The target is a DUF4176 domain-containing protein from Eubacteriales.

Target sequence, possibly one domain of the protein: MKLYPIGTIVHLKGIAHPIMIIGFYQVYEEKVYEYVGVPYPTGIVSTNSMMAFRPPLIEALLAKGYEDENAKKLDRAMDRIVSGISAMHKKEAV

Starting binder, the first parent sequence: MKELSEEEEKKLSEEIEKEAKKAAKELKKVIKEKLKEGDEDKALIYALKLLYEFVEEYKKRGFEGANYLFFRIIEKLEELIEE

All structures and binding outcomes here are computed predictions, and none has been measured.

## Mutant 1

What would you expect if the binder carried D39R and L48K?

Prediction: Expect much weaker binding. In the parent sequence, Asp39 only grazes target His89 from a loop, while Leu48, in helix 2, rests against target Tyr25, Val27 and Val32. The mutant cannot be placed reliably on the target. A charge on that hydrophobic patch may be costly, though the two mutations cannot be separated. Both are dropped, since the parent sequence changes only for a predicted improvement.

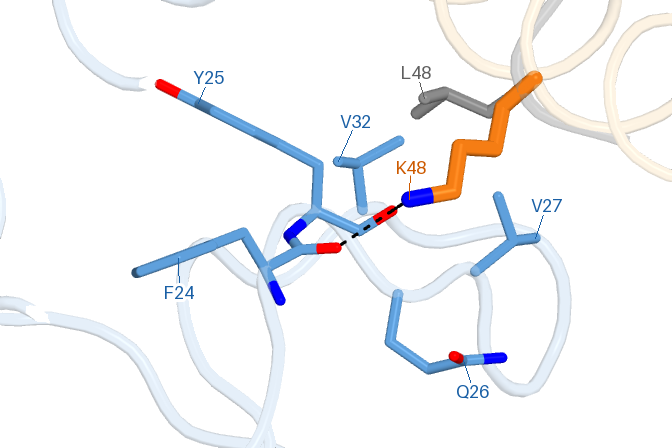
L48K near target Tyr25, Val27 and Val32, with the old side chain gray, the new one orange and the target's residues blue. Here and below, any dashes link polar atoms that lie close in one sampled model; some don't hold up in repeat predictions, and the text doesn't count them.

## Mutant 2

Does a binder with L35P and I81A gain or lose affinity?

Prediction: It loses a great deal, and no reliable pose emerges. Binder Leu35, in helix 1, normally meets target Ile85, Met88 and His89, and binder Ile81, in helix 3, meets the target's own Ile81, Gly84 and Met88. Proline tends to break helices and alanine removes hydrophobic bulk, so either could be responsible.

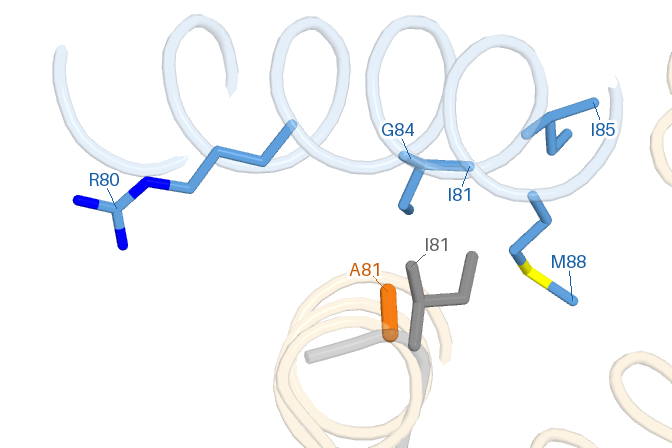
I81A near target Ile81, Gly84 and Met88, with the mutant superimposed on the parent's pose.

## Mutant 3

With I31V, would you call the binder stronger or weaker?

Prediction: Far weaker. Valine in helix 1 touches target Ile85 and Met88 just as Ile31 does, while farther away binder Tyr52 loses its hydrogen bond to the backbone of target Tyr25. The local contacts do not explain so large an effect. Perhaps isoleucine's exact shape helps seat the helices.

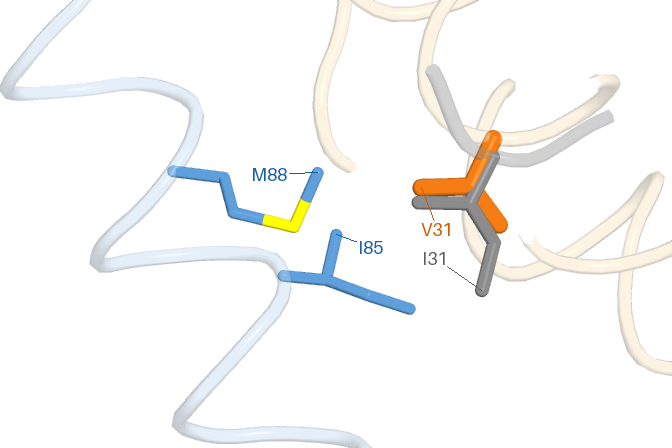
I31V beside target Ile85 and Met88.

## Mutant 4

How do F71K and I81M alter the interaction with the target?

Prediction: It is greatly diminished. Binder Phe71, in helix 3, lies against target Asn70, Lys73 and Leu74, whereas lysine finds no lasting contact. Binder Met81 keeps target Gly84 and Met88 but trades target Ile81 for Ile85. Hydrogen bonds from binder Glu40 to target Ser86, and from binder Tyr52 to target Tyr25, also disappear. Losing the aromatic ring plausibly hurts, but methionine may contribute.

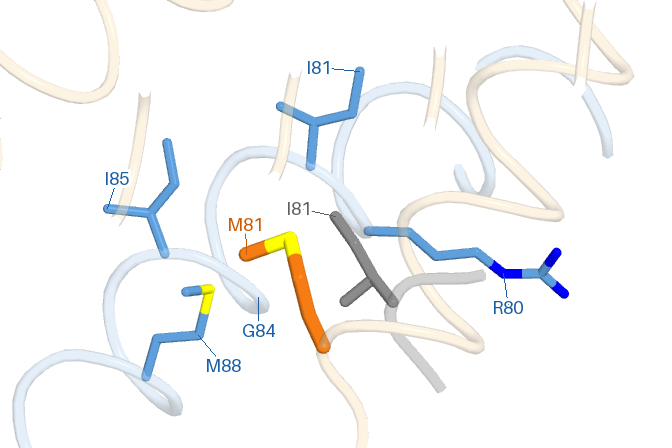
I81M near target Ile81, Gly84, Ile85 and Met88.

## Mutant 5

What happens to binding when the binder carries D41E and I45V?

Prediction: Binding probably improves. In helix 2, Asp41 has no stable partner, but glutamate, one carbon longer, forms a salt bridge with target Arg54 and a hydrogen bond to the backbone of target Val32. Binder residue 45 shifts from target Val27 and Glu30 to Lys31. The extra reach is an appealing explanation, although the smaller valine may help too. This mutant becomes the parent sequence.

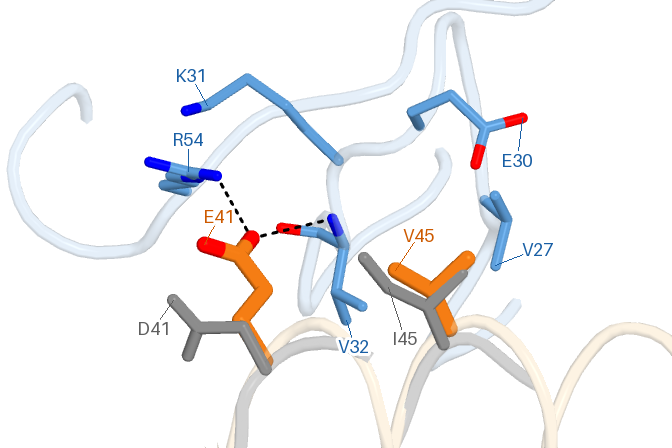
D41E and I45V near target Val27, Glu30, Lys31, Val32 and Arg54.

## Mutant 6

Suppose we introduce I31M and L77Y. What happens to binding?

Prediction: It decreases sharply, leaving no dependable pose. In the parent, Ile31 contacts target Ile85 and Met88, and Leu77, in helix 3, contacts target Ile81. Flexible methionine or bulky, partly polar tyrosine may fit this hydrophobic surface poorly. The result agrees with I31V in suggesting that shape matters at position 31, without isolating it.

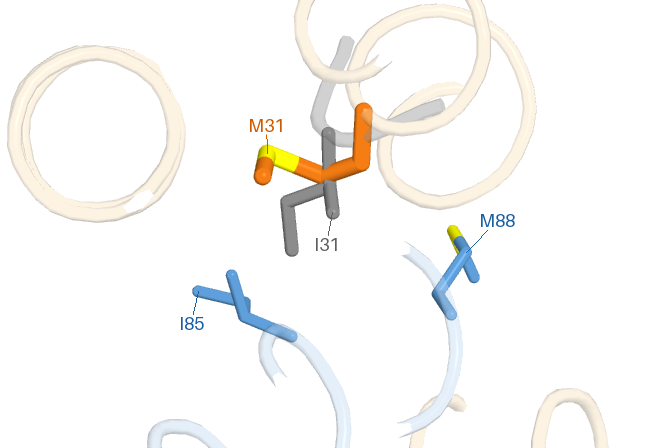
I31M beside target Ile85 and Met88.

## Mutant 7

What would you expect from E40A together with L48K?

Prediction: Expect a large drop in binding. Binder Glu40, in helix 2, lies against target Ile85 and hydrogen-bonds to target Ser86 and His89; alanine merely brushes them. Binder Lys48 keeps target Val27 and bonds to the backbone of target Phe24, but gives up target Tyr25 and Val32. Binder Tyr52 also loses its bonds to the backbone of target Phe24 and Tyr25. Lysine may be intruding there, though the missing glutamate could matter as much.

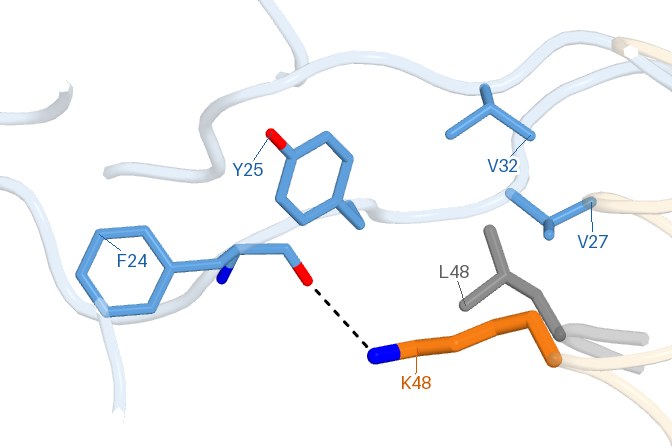
L48K near target Phe24, Tyr25, Val27 and Val32.

## Mutant 8

Does I81Q gain or lose affinity relative to the parent sequence?

Prediction: It loses heavily. Binder Ile81 sits against target Ile81 and Gly84, while glutamine touches Gly84 and Met88 instead. Distant contacts shift too, and binder Glu41 loses its bond to target Val32. This mutation stands alone, so the position itself matters. Together with the alanine and methionine mutants, it suggests a need for a branched hydrophobic side chain.

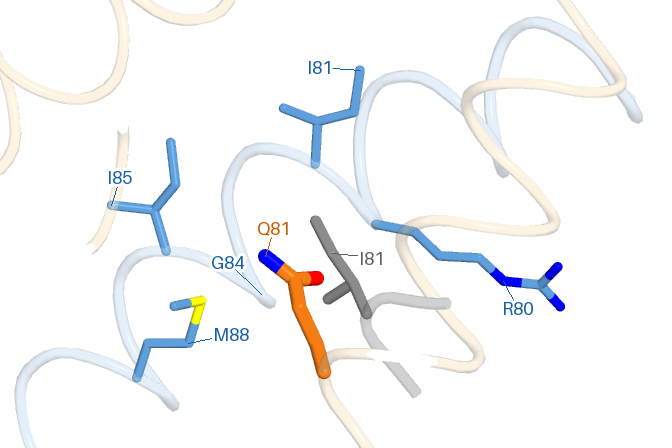
I81Q near target Ile81, Gly84 and Met88.

## Mutant 9

Would K36Y with V45I make a stronger or weaker binder?

Prediction: Weaker. Binder Lys36, in helix 1, rests on target Glu92, which tyrosine hardly reaches. Restoring binder Ile45 exchanges target Lys31 for Val27 and Glu30, and binder Glu41 loses its bond to target Val32. Valine may leave room for that bond, but losing a lysine beside an acidic residue could also explain the decline.

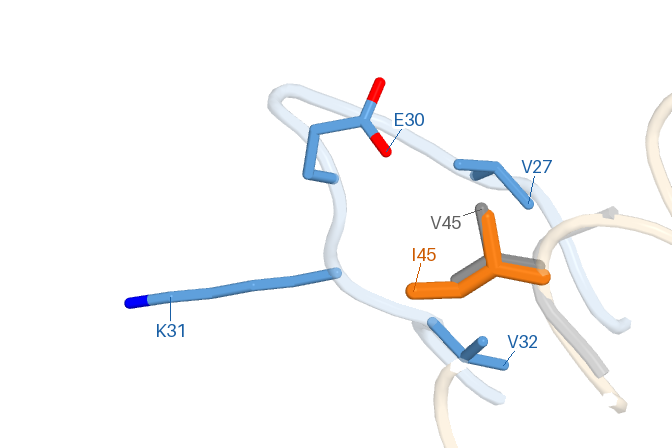
V45I near target Val27, Glu30, Lys31 and Val32.

## Mutant 10

How does K49Y alter the interaction?

Prediction: It is diminished. Binder Lys49, in helix 2, forms a salt bridge with target Glu30, whereas tyrosine leans on target Val27. Binder Val45 also leaves target Lys31, and binder Tyr52 loses its bond to target Phe24. Despite a new salt bridge between binder Glu75 and target Lys73, the ring apparently cannot replace the charge pair.

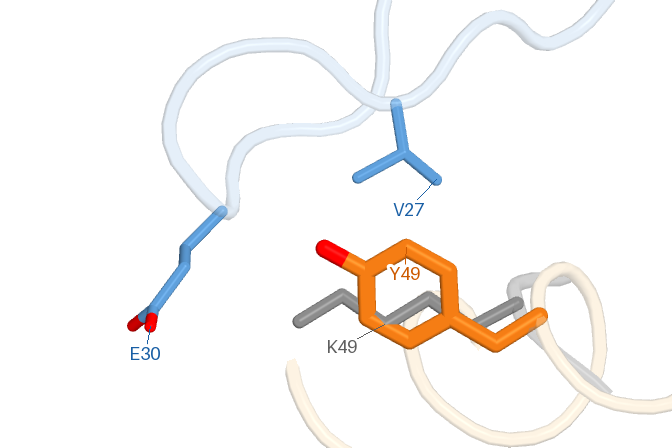
K49Y beside target Val27 and Glu30.

## Mutant 11

What happens when the binder carries L48Q and E78R?

Prediction: Binding probably stays level. Binder Gln48 retains only target Val27 from leucine's patch. In helix 3, Arg78 touches target Ala77, Arg80 and Ile81 as Glu78 does, but replaces the salt bridge to Arg80 with a like charge. Both look unfavorable, so the contacts do not explain this result. Position 48 seems able to accept a neutral polar residue, at least in this pairing. The parent sequence stays.

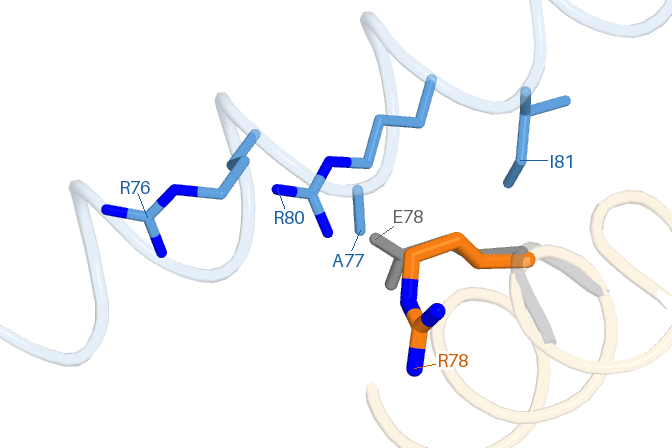
E78R near target Ala77, Arg80 and Ile81.

## Mutant 12

If we introduce K32I, what happens to binding?

Prediction: It stays put. Binder Lys32, in helix 1, rests on target Met88, and isoleucine only skims it. That contact appears to contribute little, and the mutation is not kept.

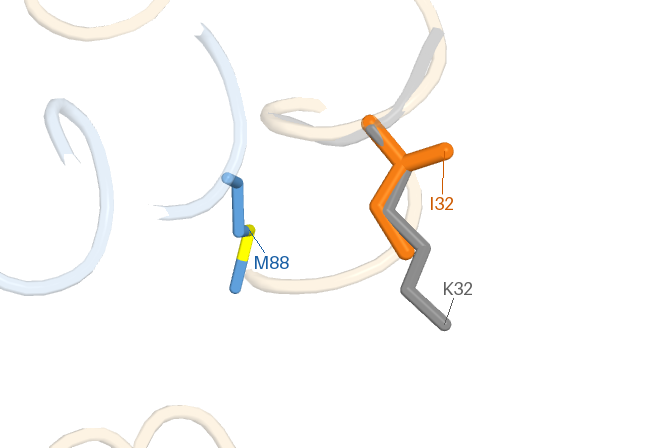
K32I beside target Met88.

## Mutant 13

What would you expect from E82N?

Prediction: Expect stronger binding. Binder Glu82, at the end of helix 3, forms a salt bridge with target Arg80. Asparagine instead hydrogen-bonds to that residue's backbone, while the contact between binder Ile81 and target Ile81 is lost. A short, neutral side chain gripping the backbone may hold the helix end better than a flexible, exposed charge pair. This mutant becomes the parent sequence.

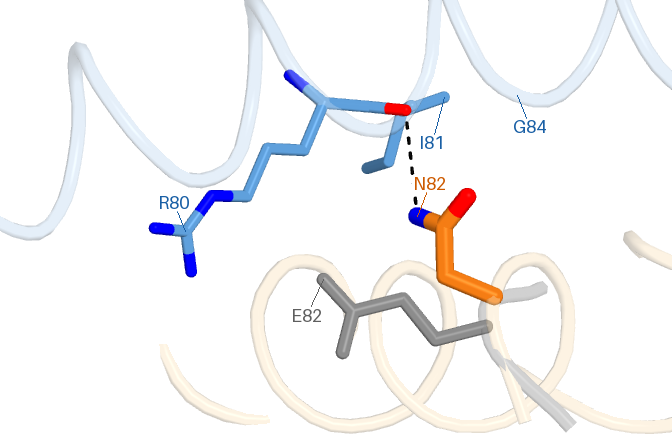
E82N near target Arg80, Ile81 and Gly84.

## Mutant 14

Does a binder with L35I and E78Y gain or lose affinity?

Prediction: It loses substantially. Binder Ile35 keeps target Met88 and His89 but exchanges Ile85 for Glu92. Binder Tyr78 keeps target Arg80 while leaving Ala77 and Ile81. Binder Ile31 also loses target Met88, and binder Glu40 its bond to target His89. Since position 78 tolerates arginine, the altered branching at 35 is suspect, though the bulky ring cannot be excluded.

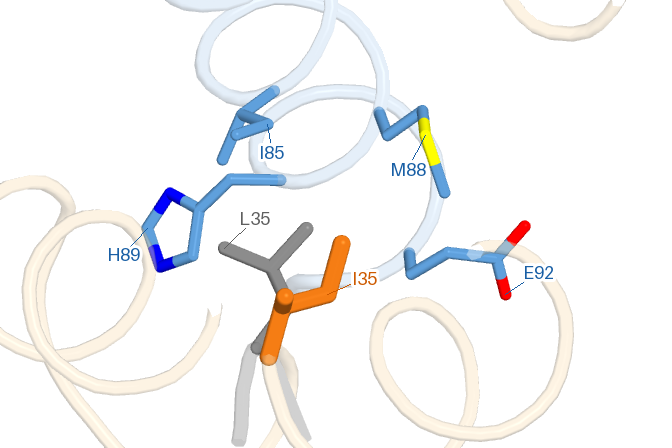
L35I near target Ile85, Met88, His89 and Glu92.

## Mutant 15

With Y46E and E78A, is the binder stronger or weaker?

Prediction: Neither; it is comparable to before. Binder Tyr46, in helix 2, has no persistent contact, and glutamate there brings a like charge near target Glu30. Binder Ala78 loses target Arg80 but still touches Ala77 and Ile81, suggesting again that this position needs no acid. Neither mutation is kept.

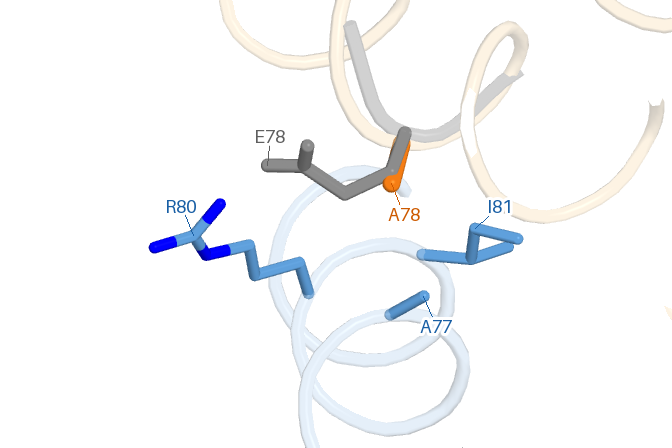
E78A near target Ala77, Arg80 and Ile81.

## Mutant 16

How does K76F alter the interaction?

Prediction: It leaves it essentially unaltered. Neither lysine nor phenylalanine at this helix 3 position makes lasting contact with the target, so the ring presumably has nothing to engage. The parent sequence stays.

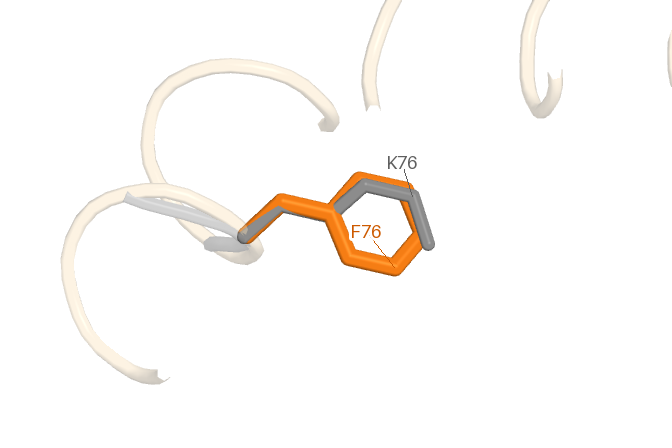
K76F, with no target residue near enough to be drawn.

## Mutant 17

What happens when the binder carries G38S and L44M?

Prediction: Binding probably holds steady. Binder loop residue 38 grazes target His89 as either glycine or serine. In helix 2, Met44 keeps leucine's contact with target Val32 and adds Tyr25, while binder Lys36 meets target Glu92. The added contacts bring no apparent net benefit, and neither mutation is kept.

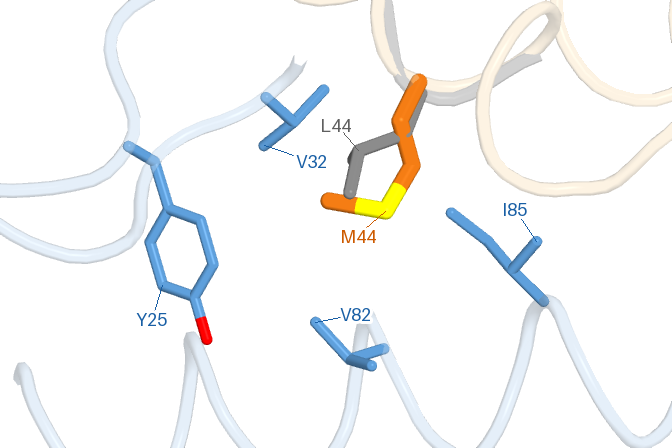
L44M near target Tyr25, Val32, Val82 and Ile85.

## What the predictions favor

The best design is mutant 13, which carries D41E, I45V and E82N. It is predicted to bind far better than the starting binder, with a confidently modelled interface.

Final sequence: MKELSEEEEKKLSEEIEKEAKKAAKELKKVIKEKLKEGDEEKALVYALKLLYEFVEEYKKRGFEGANYLFFRIIEKLEELINE

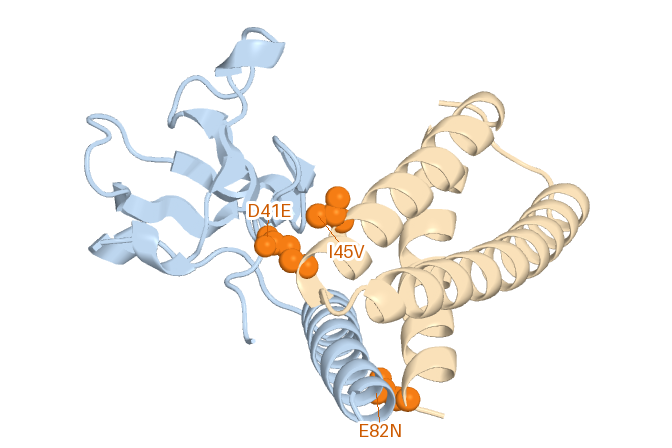
The final complex, with the target pale blue, the binder pale orange and the side chains that differ from the start as orange spheres.

The predictions favor closely fitting hydrophobic side chains along the target's helical surface from Asn70 to His89. Isoleucine at binder positions 31 and 81, by target Met88, has the clearest support. Binder Leu35, Phe71 and Leu77 also look worth keeping, though each changes only in paired mutants. Against target Tyr25, Val27 and Val32, the design uses Leu44, Val45 and Leu48, with some latitude for methionine at 44 and glutamine at 48.

Around this packing, the predictions favor polar groups with the right reach: binder Glu40 to target Ser86 and His89, Glu41 to target Arg54 and the Val32 backbone, Lys49 to target Glu30, Tyr52 to the target's Phe24 and Tyr25 backbone, and Asn82 to the target's Arg80 backbone. Binder positions 32 and 76, and probably 38, 46 and 78, are more forgiving.

The predictions argue against shrinking Ile31, making Ile81 polar or replacing Lys49 with an aromatic ring. Less certainly, they also disfavor lysine at binder position 48 or 71, alanine at 40 and proline at 35.